Researcher: The target is a DUF4160 domain-containing protein from Hyphomicrobiales, possibly just one domain of it, and the binder is a nanobody.

Target sequence: MQSLHRLGSHMPTVQSFAACKLVIYADDHLPPHFHLKSHGWSCVVDIRSLQITRGSSPVGGTKEALEWAGKNKALLMQKWGEYNERD

Starting nanobody: EVQLVESGGGVVQPGGSLRLSCAASGFTFRLRYMYWYRQAAGIERELIATIDRDGTGYYVDSVKGRFTISRDNSENTMYLQMNSLRAEDTGLYYCARYVNGDGSLHYWGQGTLVTVSS

Co-folded model of the target and the binder:
């Protein structure tokens, strides 16, 4: 019954916020990044720098997510590795 | 065969220091992100630190500023320097890497025990 053998049926959402969801996709390109996605907008954020590198958001739409991401970079890098690291 | 072997645990007083090692074999260590987890009694295993390929470490808030993750790719070894240890740091410490392409974490060793008590 260890978590290592359990496969979830959910999307690769790492965390949800009032204005958006934080998603890390599998089979994505370097550098390590996540997407902030909402109805009607999305953007791409570099995990190491927390800079928005593509896309757009409404004023204040990313604030909660970026604050959370800054406190959770270790988890974000772990999730990136789980979904995207290959030999 | 992928193998990870943790060592360096022991009994220390609060405020003390320990350095843990994770000896890796069976894969190309320098190309892998590596992780430290810990597990206290009655609690699920928790991520505490991640290190990327170039040696940059990322930490959870509870250990930030006290623990330092590092790697020596020539020795296929990852380290965790633990300073200013507290009672709540007591637990089994595991190094880990994930399995290619299936999105789950399968490889870790048997752990090394850290006990912080006066």
């Amino acid at each position: 019954m260890q978590s290592l053998h359990r496969l979830g049926s959910h999307m690769p959402t790492v965390q949800s916020f009032a204005a958006c969801k934080l998603v890390i996709y599998a089979d994505d390109h370097l550098p390590p990044h996540f997407h902030l996605k909402s109805h009607g907008w999305s953007c791409v954020v570099d995990i190491r720098s927390l800079q928005i590198t593509r896309g757009s958001s409404p004023v204040g739409g990313t604030k909660e997510a970026l604050e959370w991401a800054g406190k959770n970079k270790a988890l974000l890098m772990q999730k990136w590795g789980e979904y995207n690291e290959r030999d | 065969e992928v193998q990870l072997v943790e060592s360096g645990g022991g009994v220390v007083q609060p405020g003390g220091s320990l350095r843990l090692s994770c000896a890796a074999s069976g894969f190309t260590f320098r190309l892998r992100y590596m992780y430290w987890y810990r597990q206290a009694a009655g609690i699920e295993r928790e991520l505490i630190a991640t290190i990327d390929r170039d040696g940059t470490g990322y930490y959870v808030d509870s250990v930030k500023g006290r623990f330092t993750i590092s790697r020596d790719n020539s020795e296929n070894t990852m380290y965790l320097q633990m300073n200013s240890l507290r009672a709540e740091d007591t637990g089994l410490y595991y190094c880990a890497r994930y399995v290619n392409g299936d999105g789950s974490l399968h490889y870790w060793g048997q752990g090394t025990l850290v006990t912080v008590s006066s």

Where is the site?

Modeller: It covers the target's helical stretch from K73 to N84, the tail E85 to D87, and loop residues including R48, with each chain numbered sequentially. All structures and outcomes here are computed predictions, plausible but untested by experiment.

Researcher: Where does the R32→Y variant stand against the starting design?

Modeller: Far behind in predicted binding. In CDR1, R32 lies against target E85 and forms a salt bridge with target D87. Tyrosine lacks the positive charge that suits this acidic tail, which may be why the variant cannot be placed reliably.

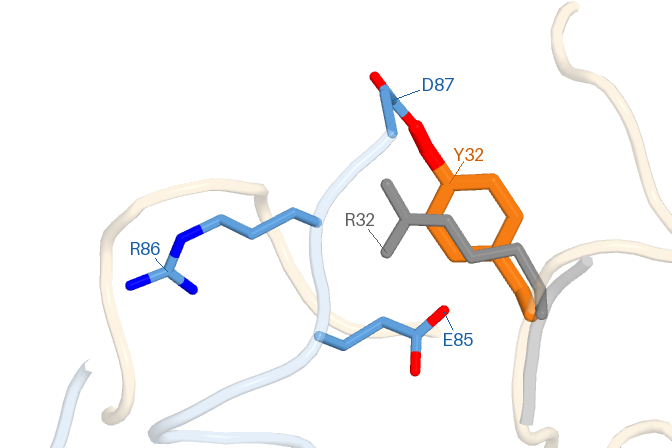
R32→Y beside target E85, R86 and D87, with the old side chain gray, the new one orange and target residues blue. Throughout, dashed lines are the polar contacts of just the one model drawn; the description keeps to bonds found in a majority of the models.

Researcher: Is Y35→H harmful or helpful?

Modeller: Harmful, the prediction says. Y35 in CDR1 rests on target Q78, and with histidine the binding arrangement becomes uncertain. The smaller ring may cover that part of the helix less well.

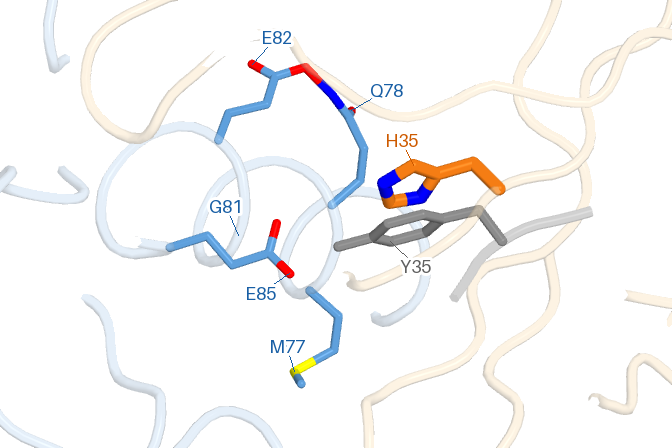
Y35→H with target M77, Q78, G81, E82 and E85.

Researcher: Briefly, how does G103→A change binding?

Modeller: It is expected to erode it. G103 in CDR3 only grazes target E82 and Y83, yet alanine leaves no dependable complex. The loop may need glycine's small size or backbone freedom.

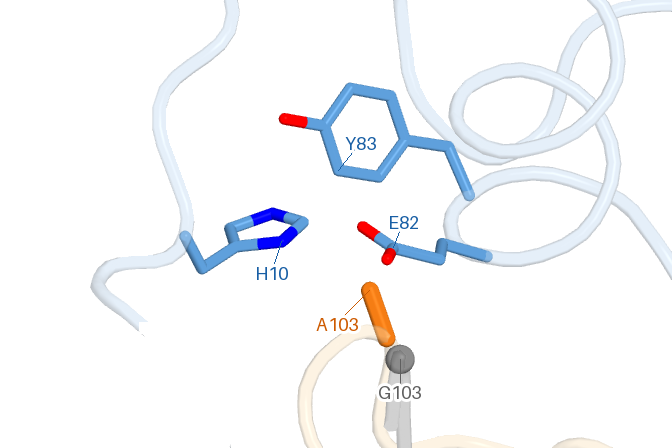
G103→A near target H10, E82 and Y83.

Researcher: Is the binder improved by Y33→N?

Modeller: It appears not; modelled binding worsens greatly. Y33 in CDR1 contacts target P32, M77, W80 and E85, and its backbone hydrogen-bonds to that glutamate. Asparagine gives no trustworthy placement, suggesting that this design leans on the ring's broad packing.

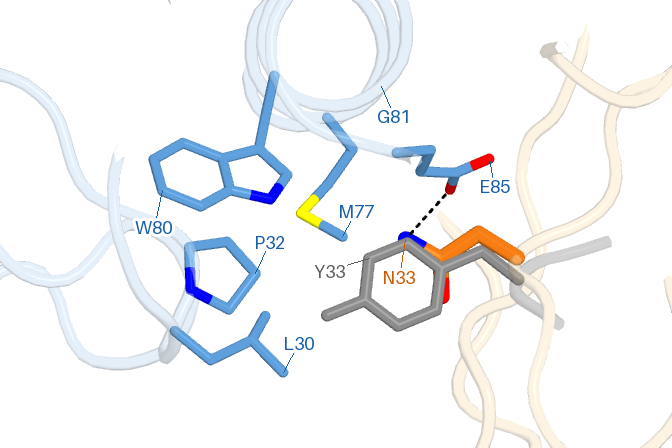
Y33→N among target P32, M77, W80 and E85.

Researcher: How does the R53→T variant compare with the start?

Modeller: It is predicted to be ahead, and becomes the working design. R53 in CDR2 only brushes target E85 and R86, and threonine makes no lasting contact. The nanobody shifts: its V99 meets target D87, and its N100 trades a hydrogen bond to D87 for backbone pairing with target E85. Binder R32 stops packing against E85, and binder D54 loses its salt bridge to target R48. Removing a long, positive side chain near target R86 may let the tail settle along CDR3.

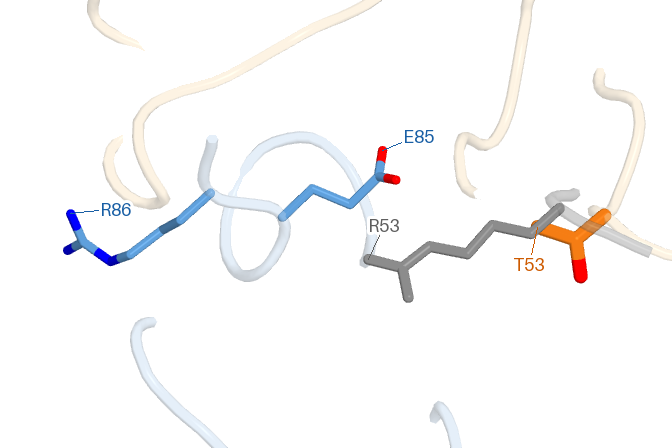
R53→T near target E85 and R86.

Researcher: With T53 carried forward, does G103→Q help or harm?

Modeller: It harms predicted binding badly. Binder G103 now shares a backbone hydrogen bond with target E82, and glutamine leaves the complex unresolved. As with alanine, a side chain may obstruct this close approach.

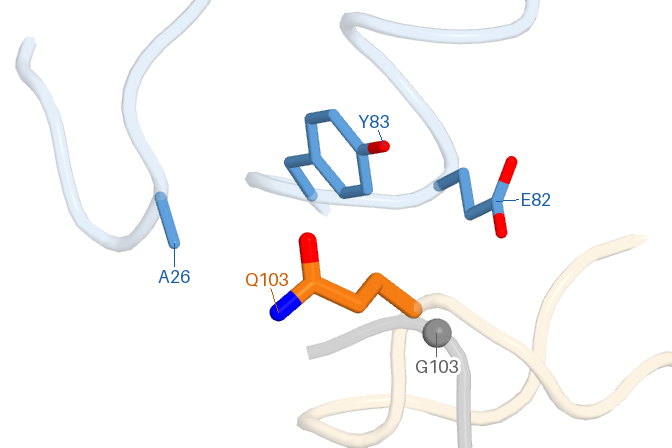
G103→Q laid onto the earlier design's pose, with target A26, E82 and Y83.

Researcher: What does R32→F do to binding?

Modeller: It sharply erodes it in the prediction. Binder R32 now makes salt bridges with target E85 and D87 and a hydrogen bond to the backbone of target R86. Phenylalanine can supply none of these and yields no reliable fit. Both aromatic replacements point to a need for charge.

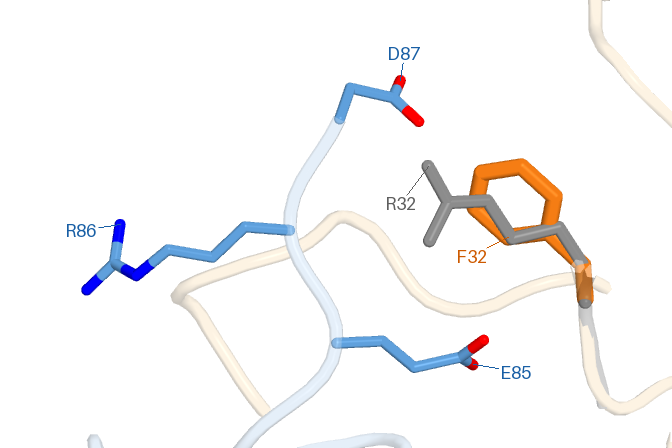
R32→F laid onto the earlier design's pose, with target E85, R86 and D87.

Researcher: Does Y33→M improve the binder?

Modeller: Apparently not; computed binding is far worse. Binder Y33 now sits against target M77, W80, G81 and E85, while the methionine variant has no convincing placement. A flexible hydrophobic chain seems a poor substitute for the ring.

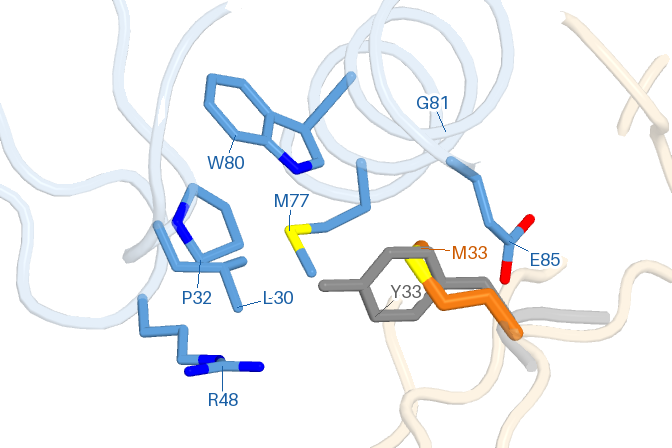
Y33→M among target M77, W80, G81 and E85.

Researcher: Where does R97→I stand against the working design?

Modeller: Behind it, as modelled. R97 in CDR3 forms a salt bridge with target D87, whereas isoleucine has no consistent partner. Binder Y35 gains a hydrogen bond to target E85, but that seemingly cannot repay the lost charge pair.

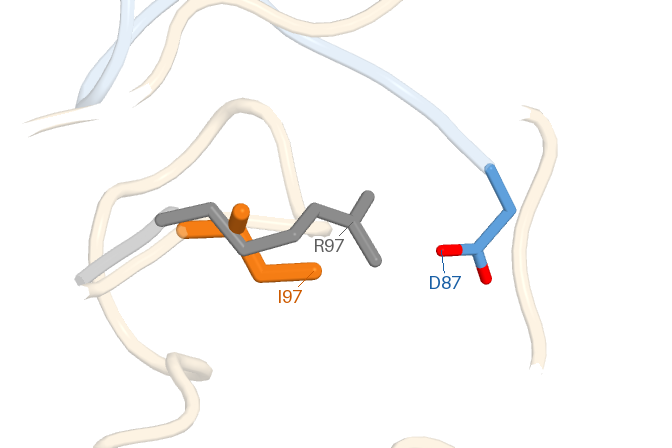
R97→I beside target D87.

Researcher: Is Y33→W harmful or helpful?

Modeller: Very harmful, by prediction. The tyrosine's packing over target M77, W80, G81 and E85 gives way to an uncertain arrangement. Being aromatic is apparently not enough, and tryptophan may be too bulky here.

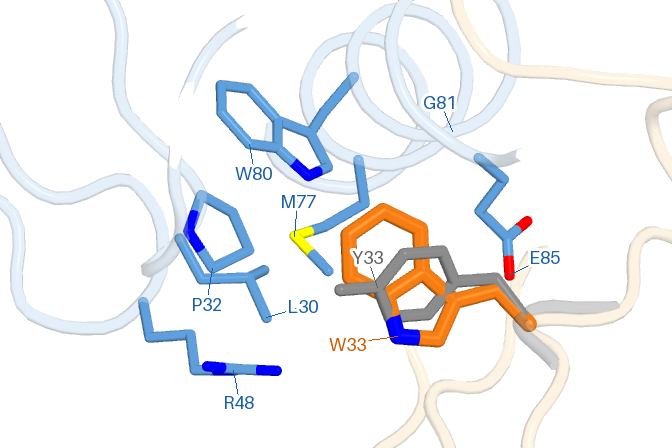
Y33→W laid onto the earlier design's pose, with target M77, W80, G81 and E85.

Researcher: How does T50→A change binding?

Modeller: It weakens predicted binding. T50 in CDR2 hydrogen-bonds to the backbone of target A74 and nestles against A74 and M77. Alanine has no hydroxyl and scarcely reaches either residue. Those losses probably outweigh a new bond from binder Y35 to the backbone of target M77.

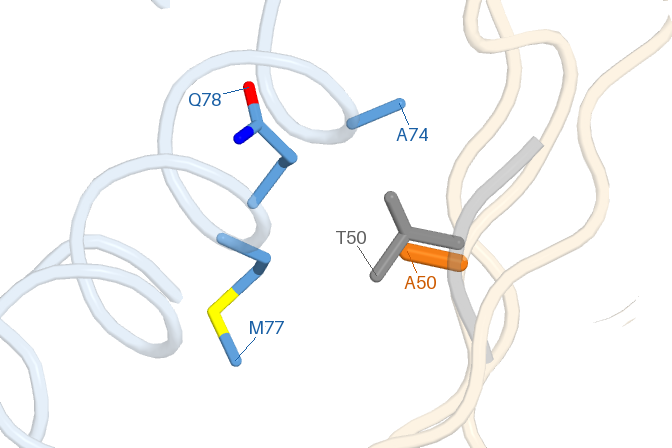
T50→A with target A74, M77 and Q78.

Researcher: With T53 present, is the binder improved by Y33→N?

Modeller: It appears not; predicted binding stays about the same. Asparagine gives up the ring's contacts with target M77, W80 and G81, but touches and hydrogen-bonds to target E85. Binder Y35 also bonds to E85, binder D52 packs against target R48, and binder V99 pairs backbones with target D87. Meanwhile binder T50 and N100 lose their bonds to the target backbone. The gains may balance the losses, so this edit's cost seems to depend on its background. The working design keeps Y33.

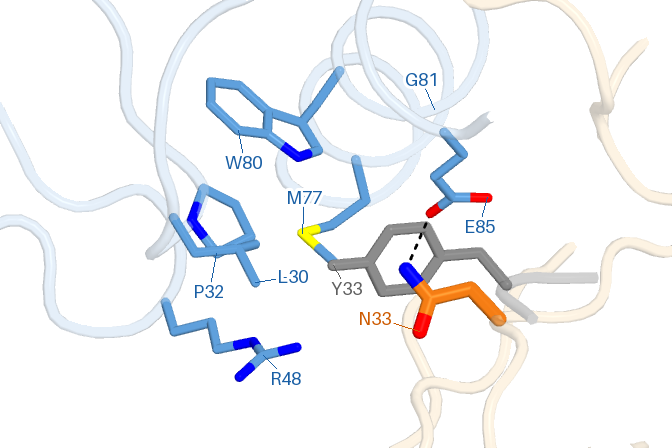
Y33→N with target R48, M77, W80, G81 and E85.

Researcher: Where does the Y58→W variant rank?

Modeller: Far behind the working design in expected binding. Y58 in CDR2 lies across target K73, A74 and M77. Tryptophan produces no dependable complex, perhaps because its larger ring cannot fit against the helix.

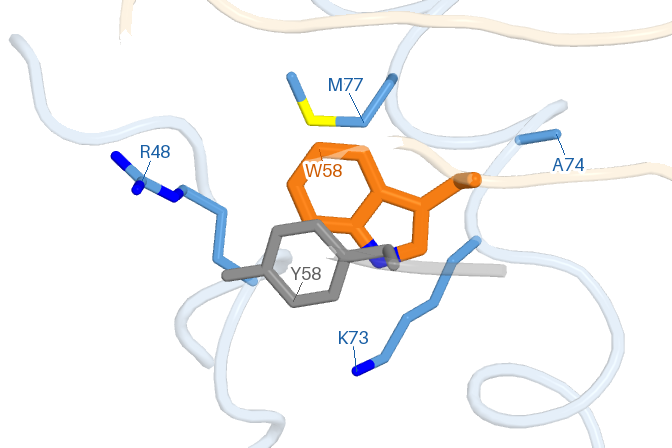
Y58→W beside target R48, K73, A74 and M77.

Researcher: Does L105→K harm or help?

Modeller: It helps, according to the prediction, and joins T53 in the working design. Neither leucine nor lysine at this CDR3 position holds a contact with the target. Elsewhere, binder R32 regains packing with target E85, and binder K64 bonds to the backbone of target K71. The contacts do not show how the edit brings this about.

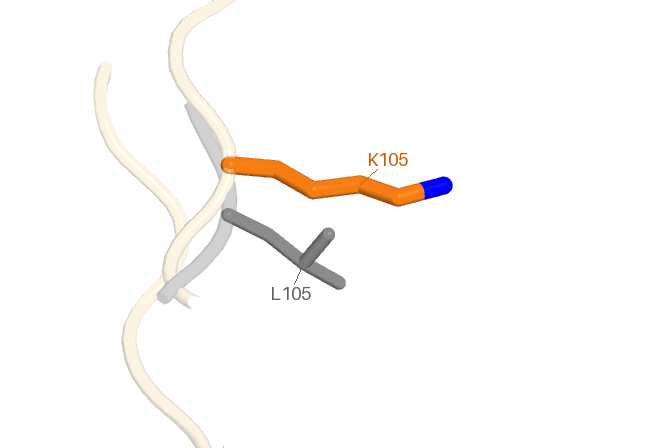
L105→K, with no target residue close enough to be drawn.

Researcher: How does N100→V affect binding?

Modeller: It is computed to erode it severely. N100 in CDR3 pairs its backbone with that of target E85. Valine instead presses against target E82, Y83, N84 and E85 without that bond. Binder K64 also loses its bond to target K71, and binder Y98 leaves target Q78. A branched, nonpolar side chain may disturb the backbone alignment, at a cost that extra packing does not cover.

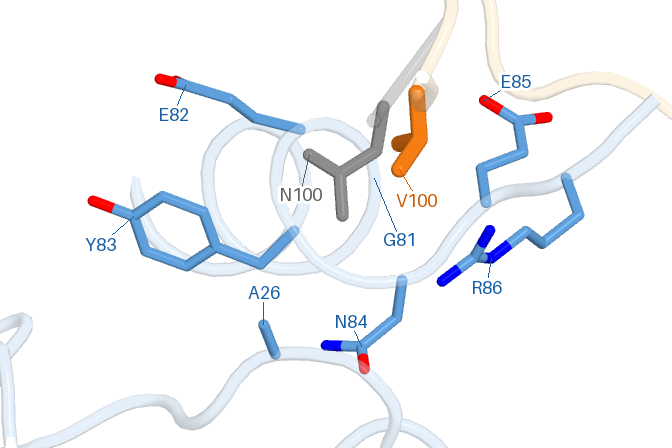
N100→V among target E82, Y83, N84 and E85.

Researcher: Is the binder improved by S104→I?

Modeller: It appears so in the prediction, and the edit is kept. S104 in CDR3 has no stable contact, whereas isoleucine reaches target E82 and Y83, plausibly covering the tyrosine ring and the glutamate's carbon chain. Binder L47 adds packing with target L75, and binder V99 with target R86, although the two contacts gained with L105→K disappear.

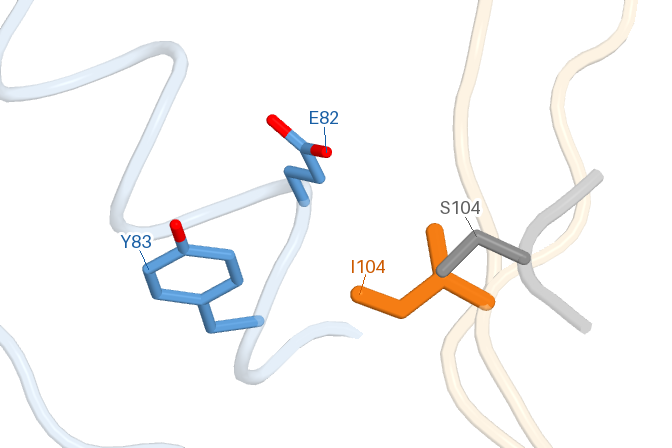
S104→I beside target E82 and Y83.

Researcher: Which design is best overall?

Modeller: The one carrying R53→T, L105→K and S104→I. It is predicted to bind far better than the start, and its interface is modelled with confidence.

Its sequence: EVQLVESGGGVVQPGGSLRLSCAASGFTFRLRYMYWYRQAAGIERELIATIDTDGTGYYVDSVKGRFTISRDNSENTMYLQMNSLRAEDTGLYYCARYVNGDGIKHYWGQGTLVTVSS

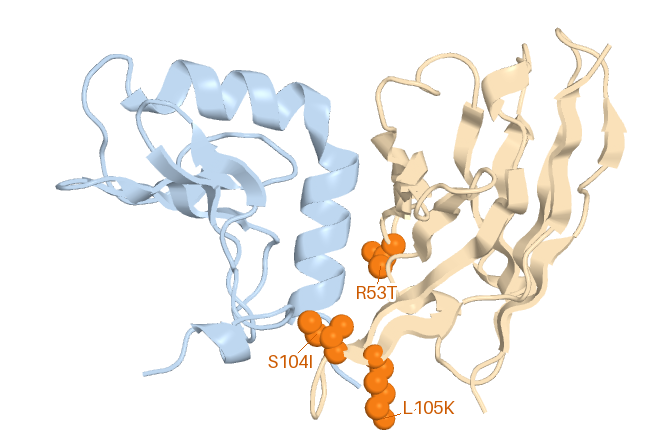
The whole final complex, with the target pale blue, the binder pale orange and the side chains that differ from the start as orange spheres.

Researcher: What does this target want from a binder?

Modeller: The predictions favor positive charge facing the acidic tail, from binder R32 especially and also R97. Along the helix they favor binder tyrosines at 33, 35 and 58, with T50 bonding to the target backbone. Binder L47 and Y98 add packing and D52 pairs with target R48, though no variant tests those three.

In CDR3 they favor glycine at 103, asparagine at 100 with its backbone paired to target E85, and isoleucine at 104 against target E82 and Y83. Binder T53 and K105 are preferred despite lacking steady contacts of their own.

They disfavor aromatics at binder position 32, histidine at 35, alanine at 50, isoleucine at 97, valine at 100 and added side chains at 103. Tryptophan fares badly at 33 and 58, as does methionine at 33, while asparagine at 33 is tolerated only in the variant that also carries T53.